Shaping a nanobody to an HPt domain

How can a few antibody loops grip a largely helical surface that mixes acidic side chains with aromatic and aliphatic ones? Covering the nonpolar groups is favorable, but any polar group buried along with them needs a partner to replace its water. The target here is an HPt domain-containing protein from Halobacteriovorax, and the binder is a nanobody. All structures and outcomes below are model predictions, not experimental findings.

Target sequence: MLSFDKEKLNGYFSDETEILCELIDDFFSELPSMLAPIKDSIEKADMGGLQISAHTLKGAVSNFFPPDCVEHSYELEKIGKSGVFDLNLASEHYQKLEAALQILEGELKEFSKELSG

Starting nanobody: EVQLVESGGGLVQAGGFLRLSCELRGSRYSYLHTAWFRQAPGKEREFVAGMSYETEYAEFVKGRFTISRDNAKSTVYLQMSSLKPEDTAIYFCARMKYQADLSDESEYAYWGRGTQVTVSS

Co-folded model of the target and the binder:
């Protein structure tokens, strides 16, 4: 049901829920600065920039074990690594990534409220 | 900004013990994605042990070293036992900004200055 692995996070942070809440807050405060270079790289056909920026977002969001966000950021990284620009494919994965991140944001912010009491 | 300060190195006889410390500043989740690397004279720097959600160890460690953490002190430790002369090296702690392969040196954005470990025969 959820777009992230809630049980895994509860397991790893059972004694450290305040740290998990801080991690969630920090990720979403930095998310626009991680997304902007992905979008800019697609618009400019900058494949090296796409690879690097998608890799960064993939690493950051992986902390929450969200399979859809990880999949689409990884596909963008692979497009960048290939060096072959495909605007339609890159734009498709970017749009799906944005949609998945919106869902994740709502879910993780609700989870953070539950952890705070 | 992240700062990493290693300590606990020194001279020890073969078979001995040392505990290295890496104090991390700049994040309350500072233990995540932290690793120890080492560099012997004339050799390339190599992965020793890393800690994220799971722990990972280089094959040459073979149960002799243990990575652990103390969040209250913002510190990651490397407990070293059964030390051998070939463990002589400068030991560095390093931290990733974002999750990636713990053993991949190129993924680490923040590095300490290192602490010398010398194991005499």
């Amino acid at each position: 049901m959820l777009s992230f692995d809630k049980e895994k996070l509860n397991g790893y942070f059972s004694d450290e829920t305040e740290i998990l809440c801080e991690l969630i807050d920090d990720f979403f405060s930095e998310l626009p600065s991680m997304l902007a270079p992905i979008k800019d790289s697609i618009e400019k056909a900058d494949m090296g920039g796409l690879q690097i920026s998608a890799h960064t977002l993939k690493g950051a969001v992986s902390n929450f074990f969200p399979p859809d966000c990880v999949e689409h950021s990884y596909e963008l990284e692979k497009i960048g690594k290939s060096g072959v620009f495909d605007l339609n494919l890159a734009s498709e994965h970017y749009q799906k990534l944005e949609a998945a991140l919106q869902i994740l944001e709502g879910e993780l912010k609700e989870f953070s409220k539950e952890l705070s009491g | 900004e992240v700062q990493l300060v290693e300590s606990g190195g020194g001279l020890v006889q073969a078979g001995g013990f040392l505990r290295l410390s890496c104090e991390l500043r700049g994040s309350r989740y500072s233990y995540l994605h932290t690793a120890w690397f080492r560099q012997a004279p004339g050799k390339e720097r190599e992965f020793v042990a890393g800690m994220s959600y799971e722990t990972e160890y280089a094959e040459f460690v073979k149960g002799r070293f243990t990575i652990s953490r103390d969040n209250a002190k913002s510190t990651v430790y490397l407990q070293m036992s059964s030390l051998k002369p070939e463990d002589t090296a400068i030991y560095f702690c390093a931290r990733m900004k974002y999750q990636a392969d713990l053993s991949d040196e190129s993924e680490y954005a923040y590095w300490g200055r290192g602490t010398q470990v010398t194991v005499s025969s």

Residues are numbered sequentially along each chain, not by an antibody scheme. Mutations are always in the nanobody, and each variant is compared with the parent sequence, meaning the best design so far.

What do Y29S and Y53F do together? In CDR1, Tyr29 rests against target Ile19, Glu22 and Leu23 and hydrogen-bonds to Asp26. In CDR2, Tyr53 sits among target Tyr12, Phe13, Asn63 and Phe65, bonding to the backbone and side chain of Asn63. The variant underperforms in silico. Ser29 keeps target Ile19 and bonds to Glu22, while Phe53 keeps its neighbors without the hydrogen bonds. Binder Tyr31 also lets go of target Glu16. Reduced packing and lost polar contacts may both contribute.

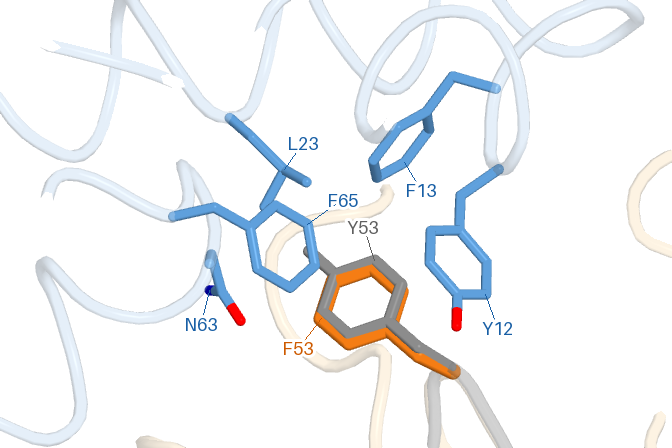
Y53F beside target Tyr12, Phe13, Asn63 and Phe65, with the old side chain gray, the new one orange and target residues blue. Only one of the repeated predictions is pictured each time, with dashes for its possible hydrogen bonds; some don't hold up in repeat predictions, and the text doesn't count them.

How does H33Y with E107T fare? His33 in CDR1 hydrogen-bonds to target Asn63, and Glu107 in CDR3 to target His55. The pair is predicted to be severely damaging. No reliable binding arrangement emerges, so the cause is unclear.

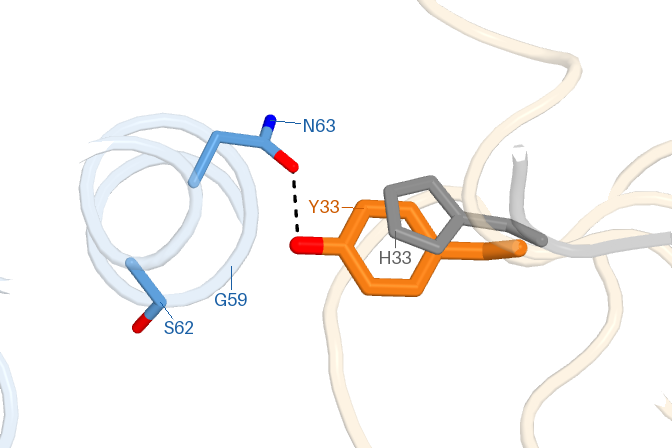
H33Y near target Gly59, Ser62 and Asn63.

What follows from Y98N, Q99R and A109D in CDR3? Tyr98 bonds to target Glu30 and covers Met34, Thr56, Gly59 and Ala60. Gln99 pairs backbone to backbone with target Gly59, and Ala109 has no lasting contact. Computed binding goes up, and all three mutations enter the parent sequence. Asn98 touches only target Gly59 and Ala60, and Asp109 makes no steady contact. Arg99 keeps the backbone pairing, bonds to the backbone of target Ser62 and lies against Ser62 and Phe65. Its longer reach plausibly helps, though no mutation is tested alone.

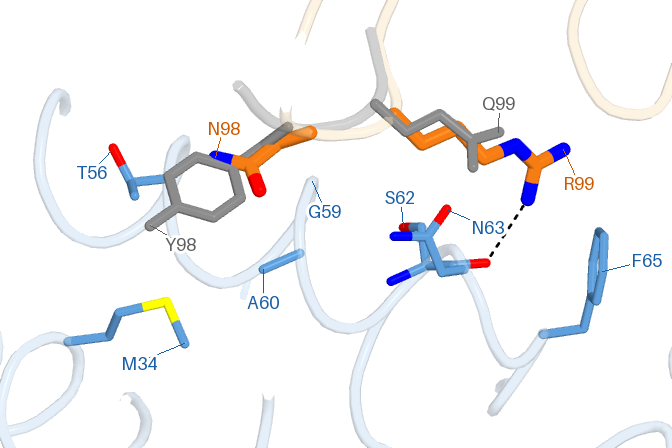
Y98N and Q99R with target Thr56, Gly59, Ala60, Ser62 and Phe65.

What about R28K with E107L? Arg28 in CDR1 forms salt bridges with target Glu18 and Glu22 and touches Ile19, while Glu107 bonds to target His55. The variant falls far behind in the prediction and has no dependable placement. Lysine keeps the charge without arginine's broad bonding group, and leucine cannot bond to histidine, so either could be responsible.

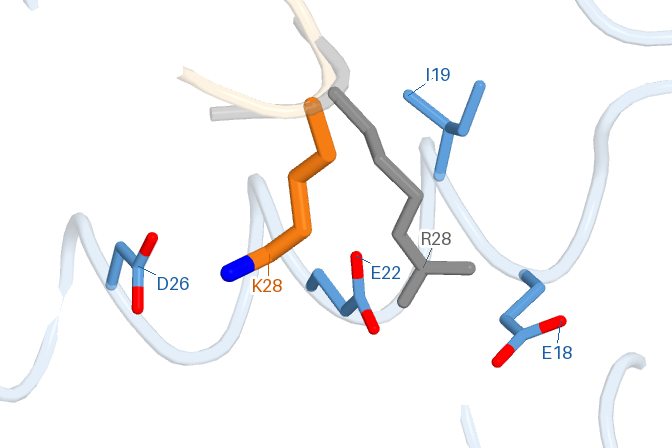
R28K near target Glu18, Ile19, Glu22 and Asp26.

How do Y29I and Y31F change things? Tyr29 now lies against target Glu22, Leu23 and Asp26, bonding to the last, and Tyr31 bonds to target Glu16. The variant comes out ahead in the prediction and becomes the parent sequence. Ile29 contacts target Ile19, Glu22, Leu23 and Asp26, whereas Phe31 has no persistent contact. Binder Arg28 trades its salt bridges for one with target Glu16. A snug aliphatic fit at position 29 may outweigh the lost hydrogen bonds, but the two mutations share the credit.

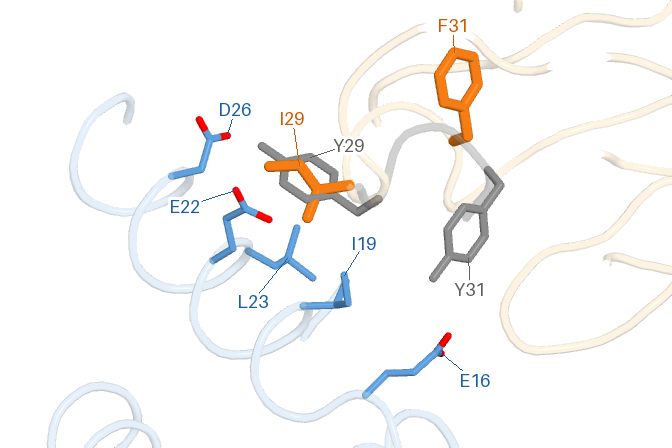
Y29I and Y31F with target Glu16, Ile19, Glu22, Leu23 and Asp26.

What happens with R28V and E54K? Arg28 pairs with target Glu16 and touches Ile19, and Glu54 in CDR2 pairs with target Lys8. Computed binding drops sharply, and the model cannot settle on a complex. Removing one charge and reversing the other probably costs both salt bridges.

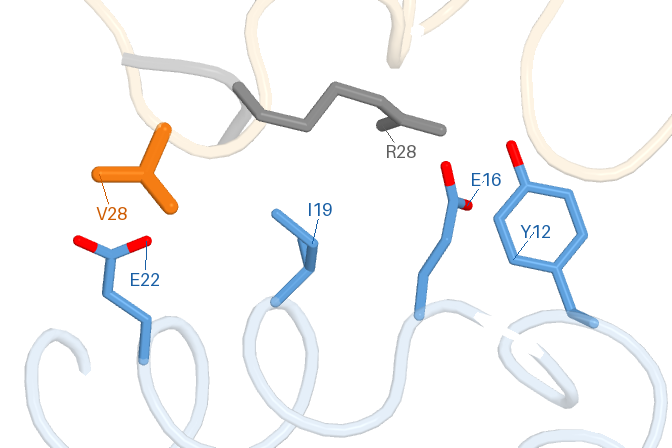
R28V, overlaid on the parent's pose, near target Tyr12, Glu16, Ile19 and Glu22.

Where do S52A, Y53F and N98S lead? The backbone of Ser52 bonds to target Tyr12, Tyr53 bonds to target Asn63 amid aromatic rings, and Asn98 touches target Gly59 and Ala60. The set is predicted to weaken binding greatly, leaving no trustworthy pose. Losing the Tyr53 hydroxyl is one possible cause among three changes.

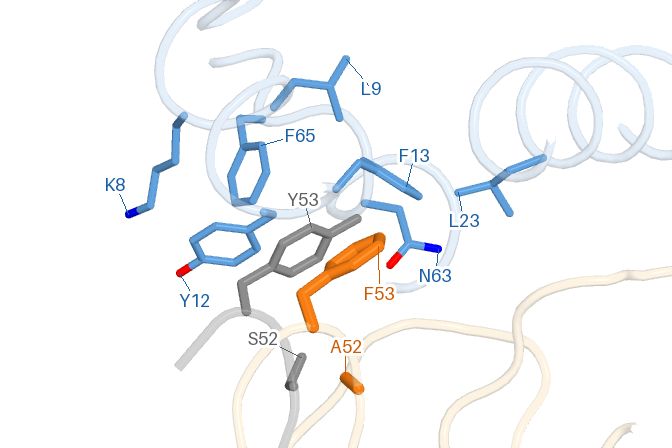
S52A and Y53F near target Tyr12, Phe13, Asn63 and Phe65.

How does CDR1 respond to R28Y, I29V and L32M? Arg28 holds target Glu16 and Ile19, Ile29 spans target Ile19, Glu22, Leu23 and Asp26, and Leu32 meets target Phe13 and Leu23. The variant underperforms badly in silico. Met32 keeps the same partners, but Tyr28 loses the salt bridge and Val29 reaches only target Leu23. Binder Tyr53 also loses its bond to the side chain of target Asn63. A looser CDR1 grip is a likely explanation.

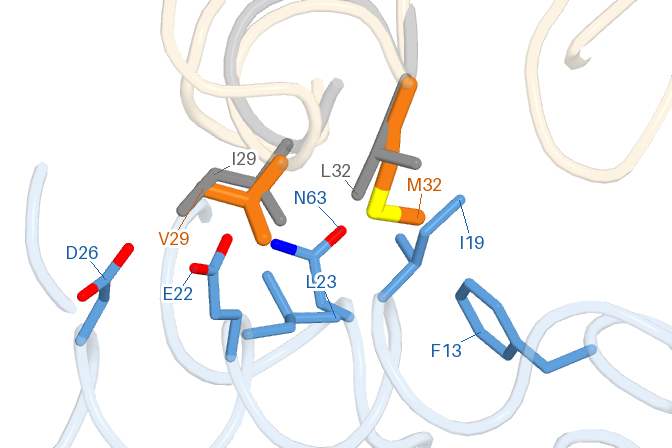
I29V and L32M with target Phe13, Ile19, Glu22, Leu23 and Asp26.

What is the effect of I29K with Y53F? Ile29 covers the patch around target Ile19 and Leu23, and Tyr53 bonds to target Asn63. Together they are predicted to be highly damaging. Lys29 only grazes target Glu22, and Phe53 adds contact with target Leu9 but makes no hydrogen bonds. Despite the nearby acids, a positive charge seems a poor substitute for packing at position 29.

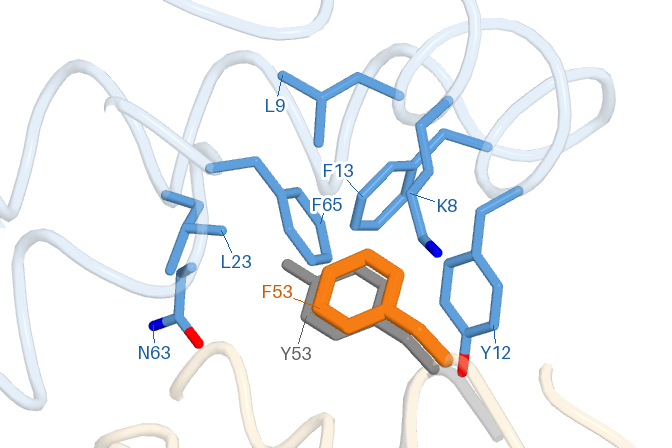
Y53F among target Leu9, Tyr12, Phe13, Asn63 and Phe65.

And Y53I with R99T? Tyr53 and Arg99 both touch target Phe65, and they bond to target Asn63 and Ser62 respectively. Computed binding goes down steeply, with no convincing docked structure. The shorter, branched replacements probably cannot reach the same partners.

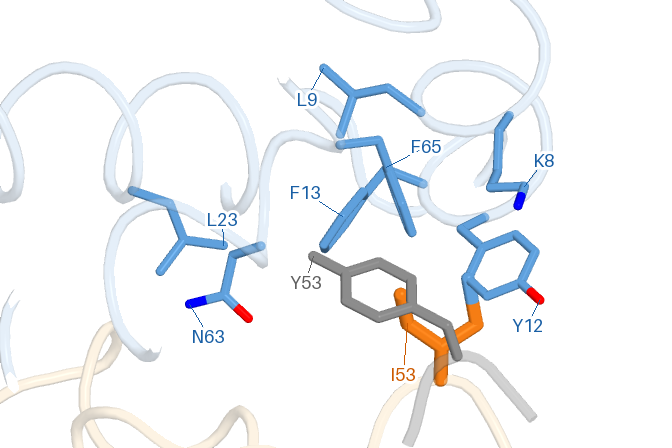
Y53I near target Tyr12, Phe13, Asn63 and Phe65.

What comes of S52L and E107R? Ser52 bonds through its backbone to target Tyr12, and Glu107 bonds to target His55. This variant lands well behind in the prediction, its position on the target unresolved. Extra bulk might distort CDR2, and arginine cannot accept a hydrogen bond as glutamate does.

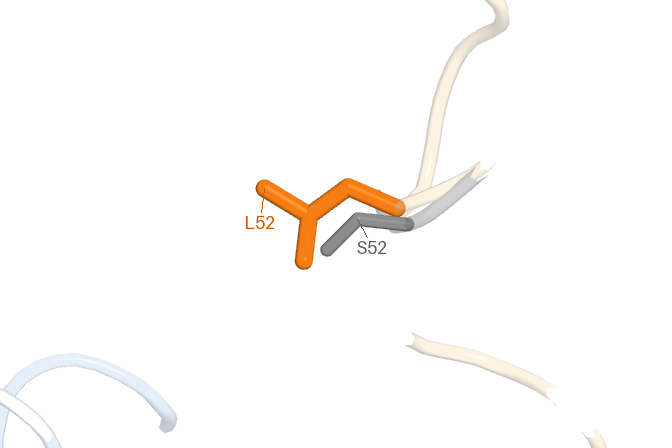
S52L overlaid on the parent's pose, with no target residue close enough to draw.

How do L32V, N98P and R99M perform? Leu32 meets target Phe13 and Leu23, Asn98 rests against target Gly59 and Ala60, and Arg99 bonds to the target backbone at Gly59 and Ser62. They underperform by a wide margin in silico and yield no credible complex. Proline may bend CDR3 away from its backbone pairing, though the other changes also remove reach or polarity.

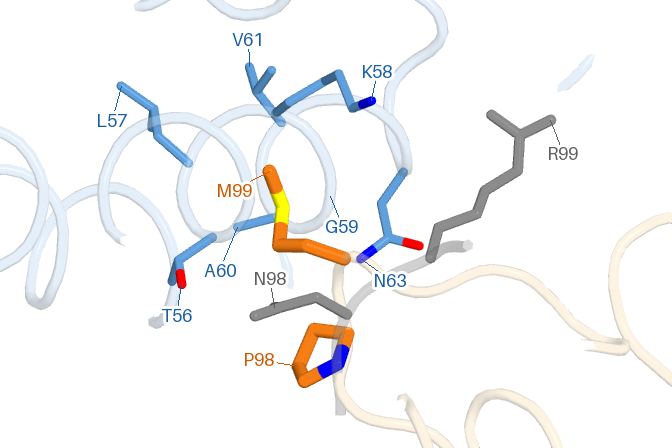
N98P and R99M, overlaid on the parent's pose, near target Thr56, Gly59, Ala60 and Asn63.

What if Y53F joins N98Y, which restores a starting residue? Tyr53 bonds to target Asn63, and Asn98 touches target Gly59 and Ala60. Computed binding falls heavily, and the pose is uncertain. Tyr98 fits in the starting design, so simple crowding seems a less likely cause than the missing hydroxyl at position 53.

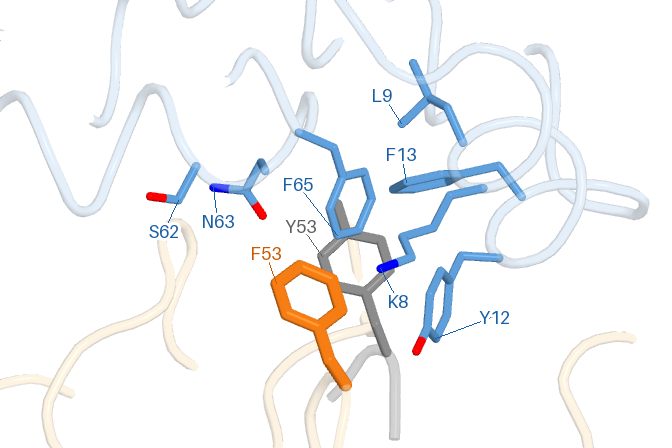
Y53F near target Tyr12, Phe13, Ser62, Asn63 and Phe65.

How does the trio I29S, Y53F and N98Y compare? The parent's residues contact the target's Ile19–Asp26 stretch, Asn63 with its aromatic neighbors, and Gly59 with Ala60, respectively. The trio is predicted to be very damaging. Tyr98 regains target Glu30, Met34 and Thr56, but Ser29 touches only Glu22 and Phe53 forms no hydrogen bonds. Binder Ser52 and Glu54 also release target Tyr12 and Lys8. The wider CDR3 contact apparently cannot offset these losses.

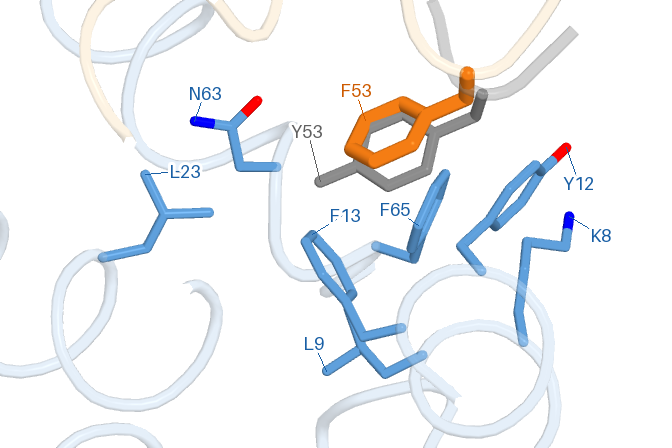
Y53F with target Lys8, Tyr12, Phe13, Asn63 and Phe65.

What do S52K and E54I do to CDR2? Ser52 makes a backbone bond to target Tyr12, and Glu54 a salt bridge with target Lys8. They are predicted to weaken binding markedly, and no pose can be trusted. Removing an acid and adding a base near the target's lysine plausibly turns attraction into repulsion.

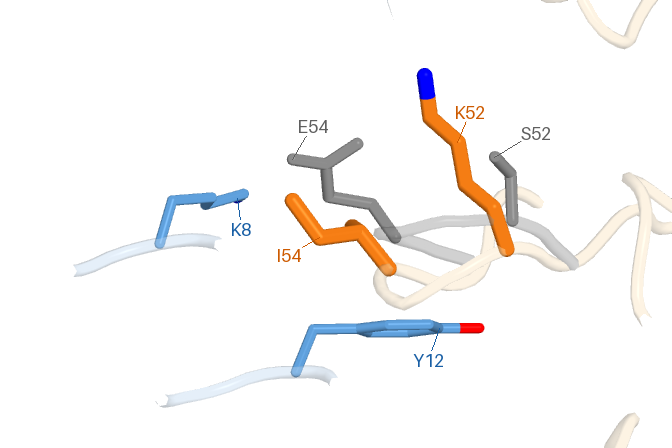
S52K and E54I, overlaid on the parent's pose, near target Lys8 and Tyr12.

What results from H33Y, Y53F and N98Y? His33 and Tyr53 both bond to target Asn63, and Asn98 touches target Gly59 and Ala60. The variant comes out far behind in the prediction. Tyr33 still bonds to target Asn63 and Tyr98 reaches Glu30, but Phe53 retains only Tyr12 and Phe13. Binder Ser52 loses its backbone bond and Glu54 its salt bridge, suggesting that CDR2 has shifted.

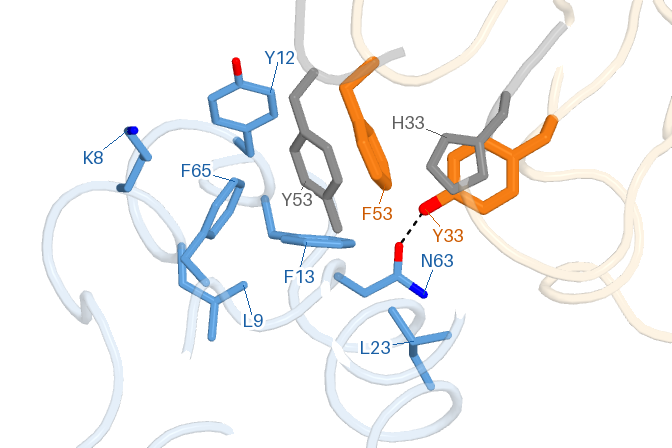
H33Y and Y53F near target Tyr12, Phe13, Asn63 and Phe65.

How does Y53V pair with R99H? Tyr53 lies among the target's aromatic rings at Asn63, and Arg99 extends over target Ser62 and Phe65. Computed binding goes down a long way, without a well-defined complex. Both replacements are shorter and may leave this surface uncovered.

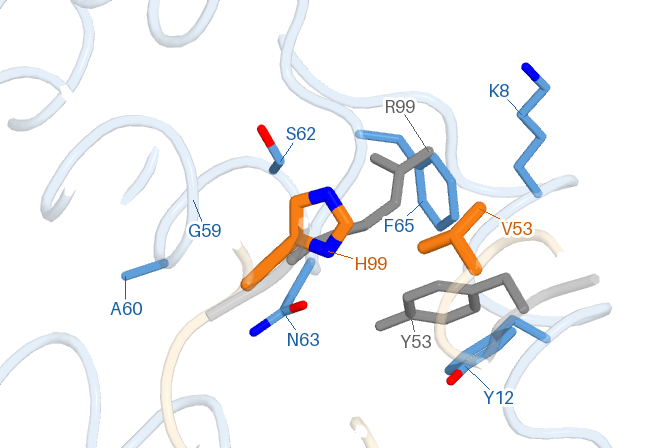
Y53V and R99H near target Tyr12, Gly59, Ser62, Asn63 and Phe65.

What about I29S, N98Y and R99A? Ile29 covers the target's Ile19–Asp26 stretch, Asn98 touches target Gly59 and Ala60, and Arg99 engages target Gly59, Ser62 and Phe65. The variant underperforms in silico. Ser29 bonds to target Glu22 and touches Leu23, Tyr98 bonds to Glu30, and Ala99 keeps only the backbone pairing with Gly59. The setback is milder than with I29S, Y53F and N98Y, hinting that Tyr53 is worth keeping, although here it loses its bond to the side chain of target Asn63.

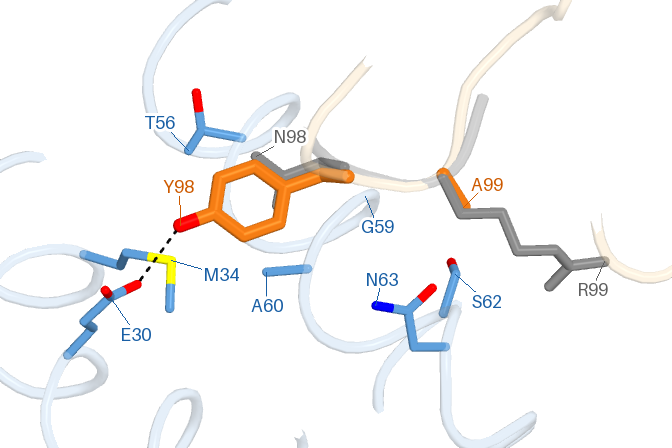
N98Y and R99A with target Glu30, Thr56, Gly59, Ala60 and Ser62.

What happens with R28E and Y53R? Arg28 pairs with target Glu16, and Tyr53 sits among target Tyr12, Phe13, Asn63 and Phe65. The pair is predicted to be deeply damaging, and the model finds no reliable fit. Glu28 would face an acidic patch and Arg53 would bring charge into a largely nonpolar one, so both are suspect.

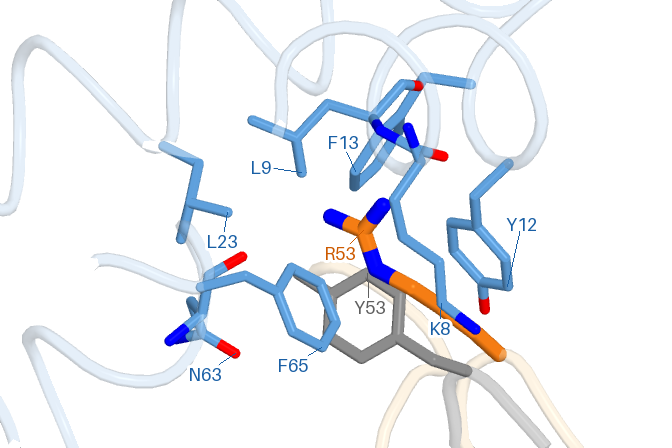
Y53R, overlaid on the parent's pose, near target Tyr12, Phe13, Asn63 and Phe65.

The best design overall carries Y29I, Y31F, Y98N, Q99R and A109D. It far outperforms the starting nanobody in silico, and its interface is predicted with confidence.

Final nanobody: EVQLVESGGGLVQAGGFLRLSCELRGSRISFLHTAWFRQAPGKEREFVAGMSYETEYAEFVKGRFTISRDNAKSTVYLQMSSLKPEDTAIYFCARMKNRADLSDESEYDYWGRGTQVTVSS

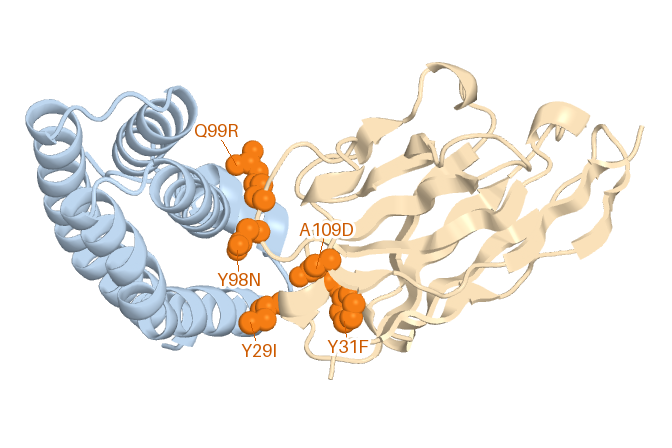
The whole final complex, with the target pale blue, the nanobody pale orange and side chains that differ from the start as orange spheres.

Since every variant combines mutations, the preferences of single positions remain inferences. In CDR1, the predictions favor arginine at 28 beside the target's acids, isoleucine at 29 and leucine at 32 over the surface around target Phe13, Ile19 and Leu23, and histidine at 33 for target Asn63. In CDR2, they favor a small serine at 52, an acid at 54 facing target Lys8, and tyrosine at 53, whose ring meets the target's aromatics while its hydroxyl can bond to Asn63.

In CDR3, the favored pattern is a compact asparagine at 98, arginine at 99 reaching target Ser62 and Phe65 while its backbone pairs with Gly59, and glutamate at 107 for target His55. Binder Asn71 and Lys97 also meet target Glu16 and Glu30 but are never varied. The predictions argue against reversing charges at 28, 54 or 107, putting smaller or charged side chains at 29, shortening Arg99, and replacing Tyr53, even with phenylalanine.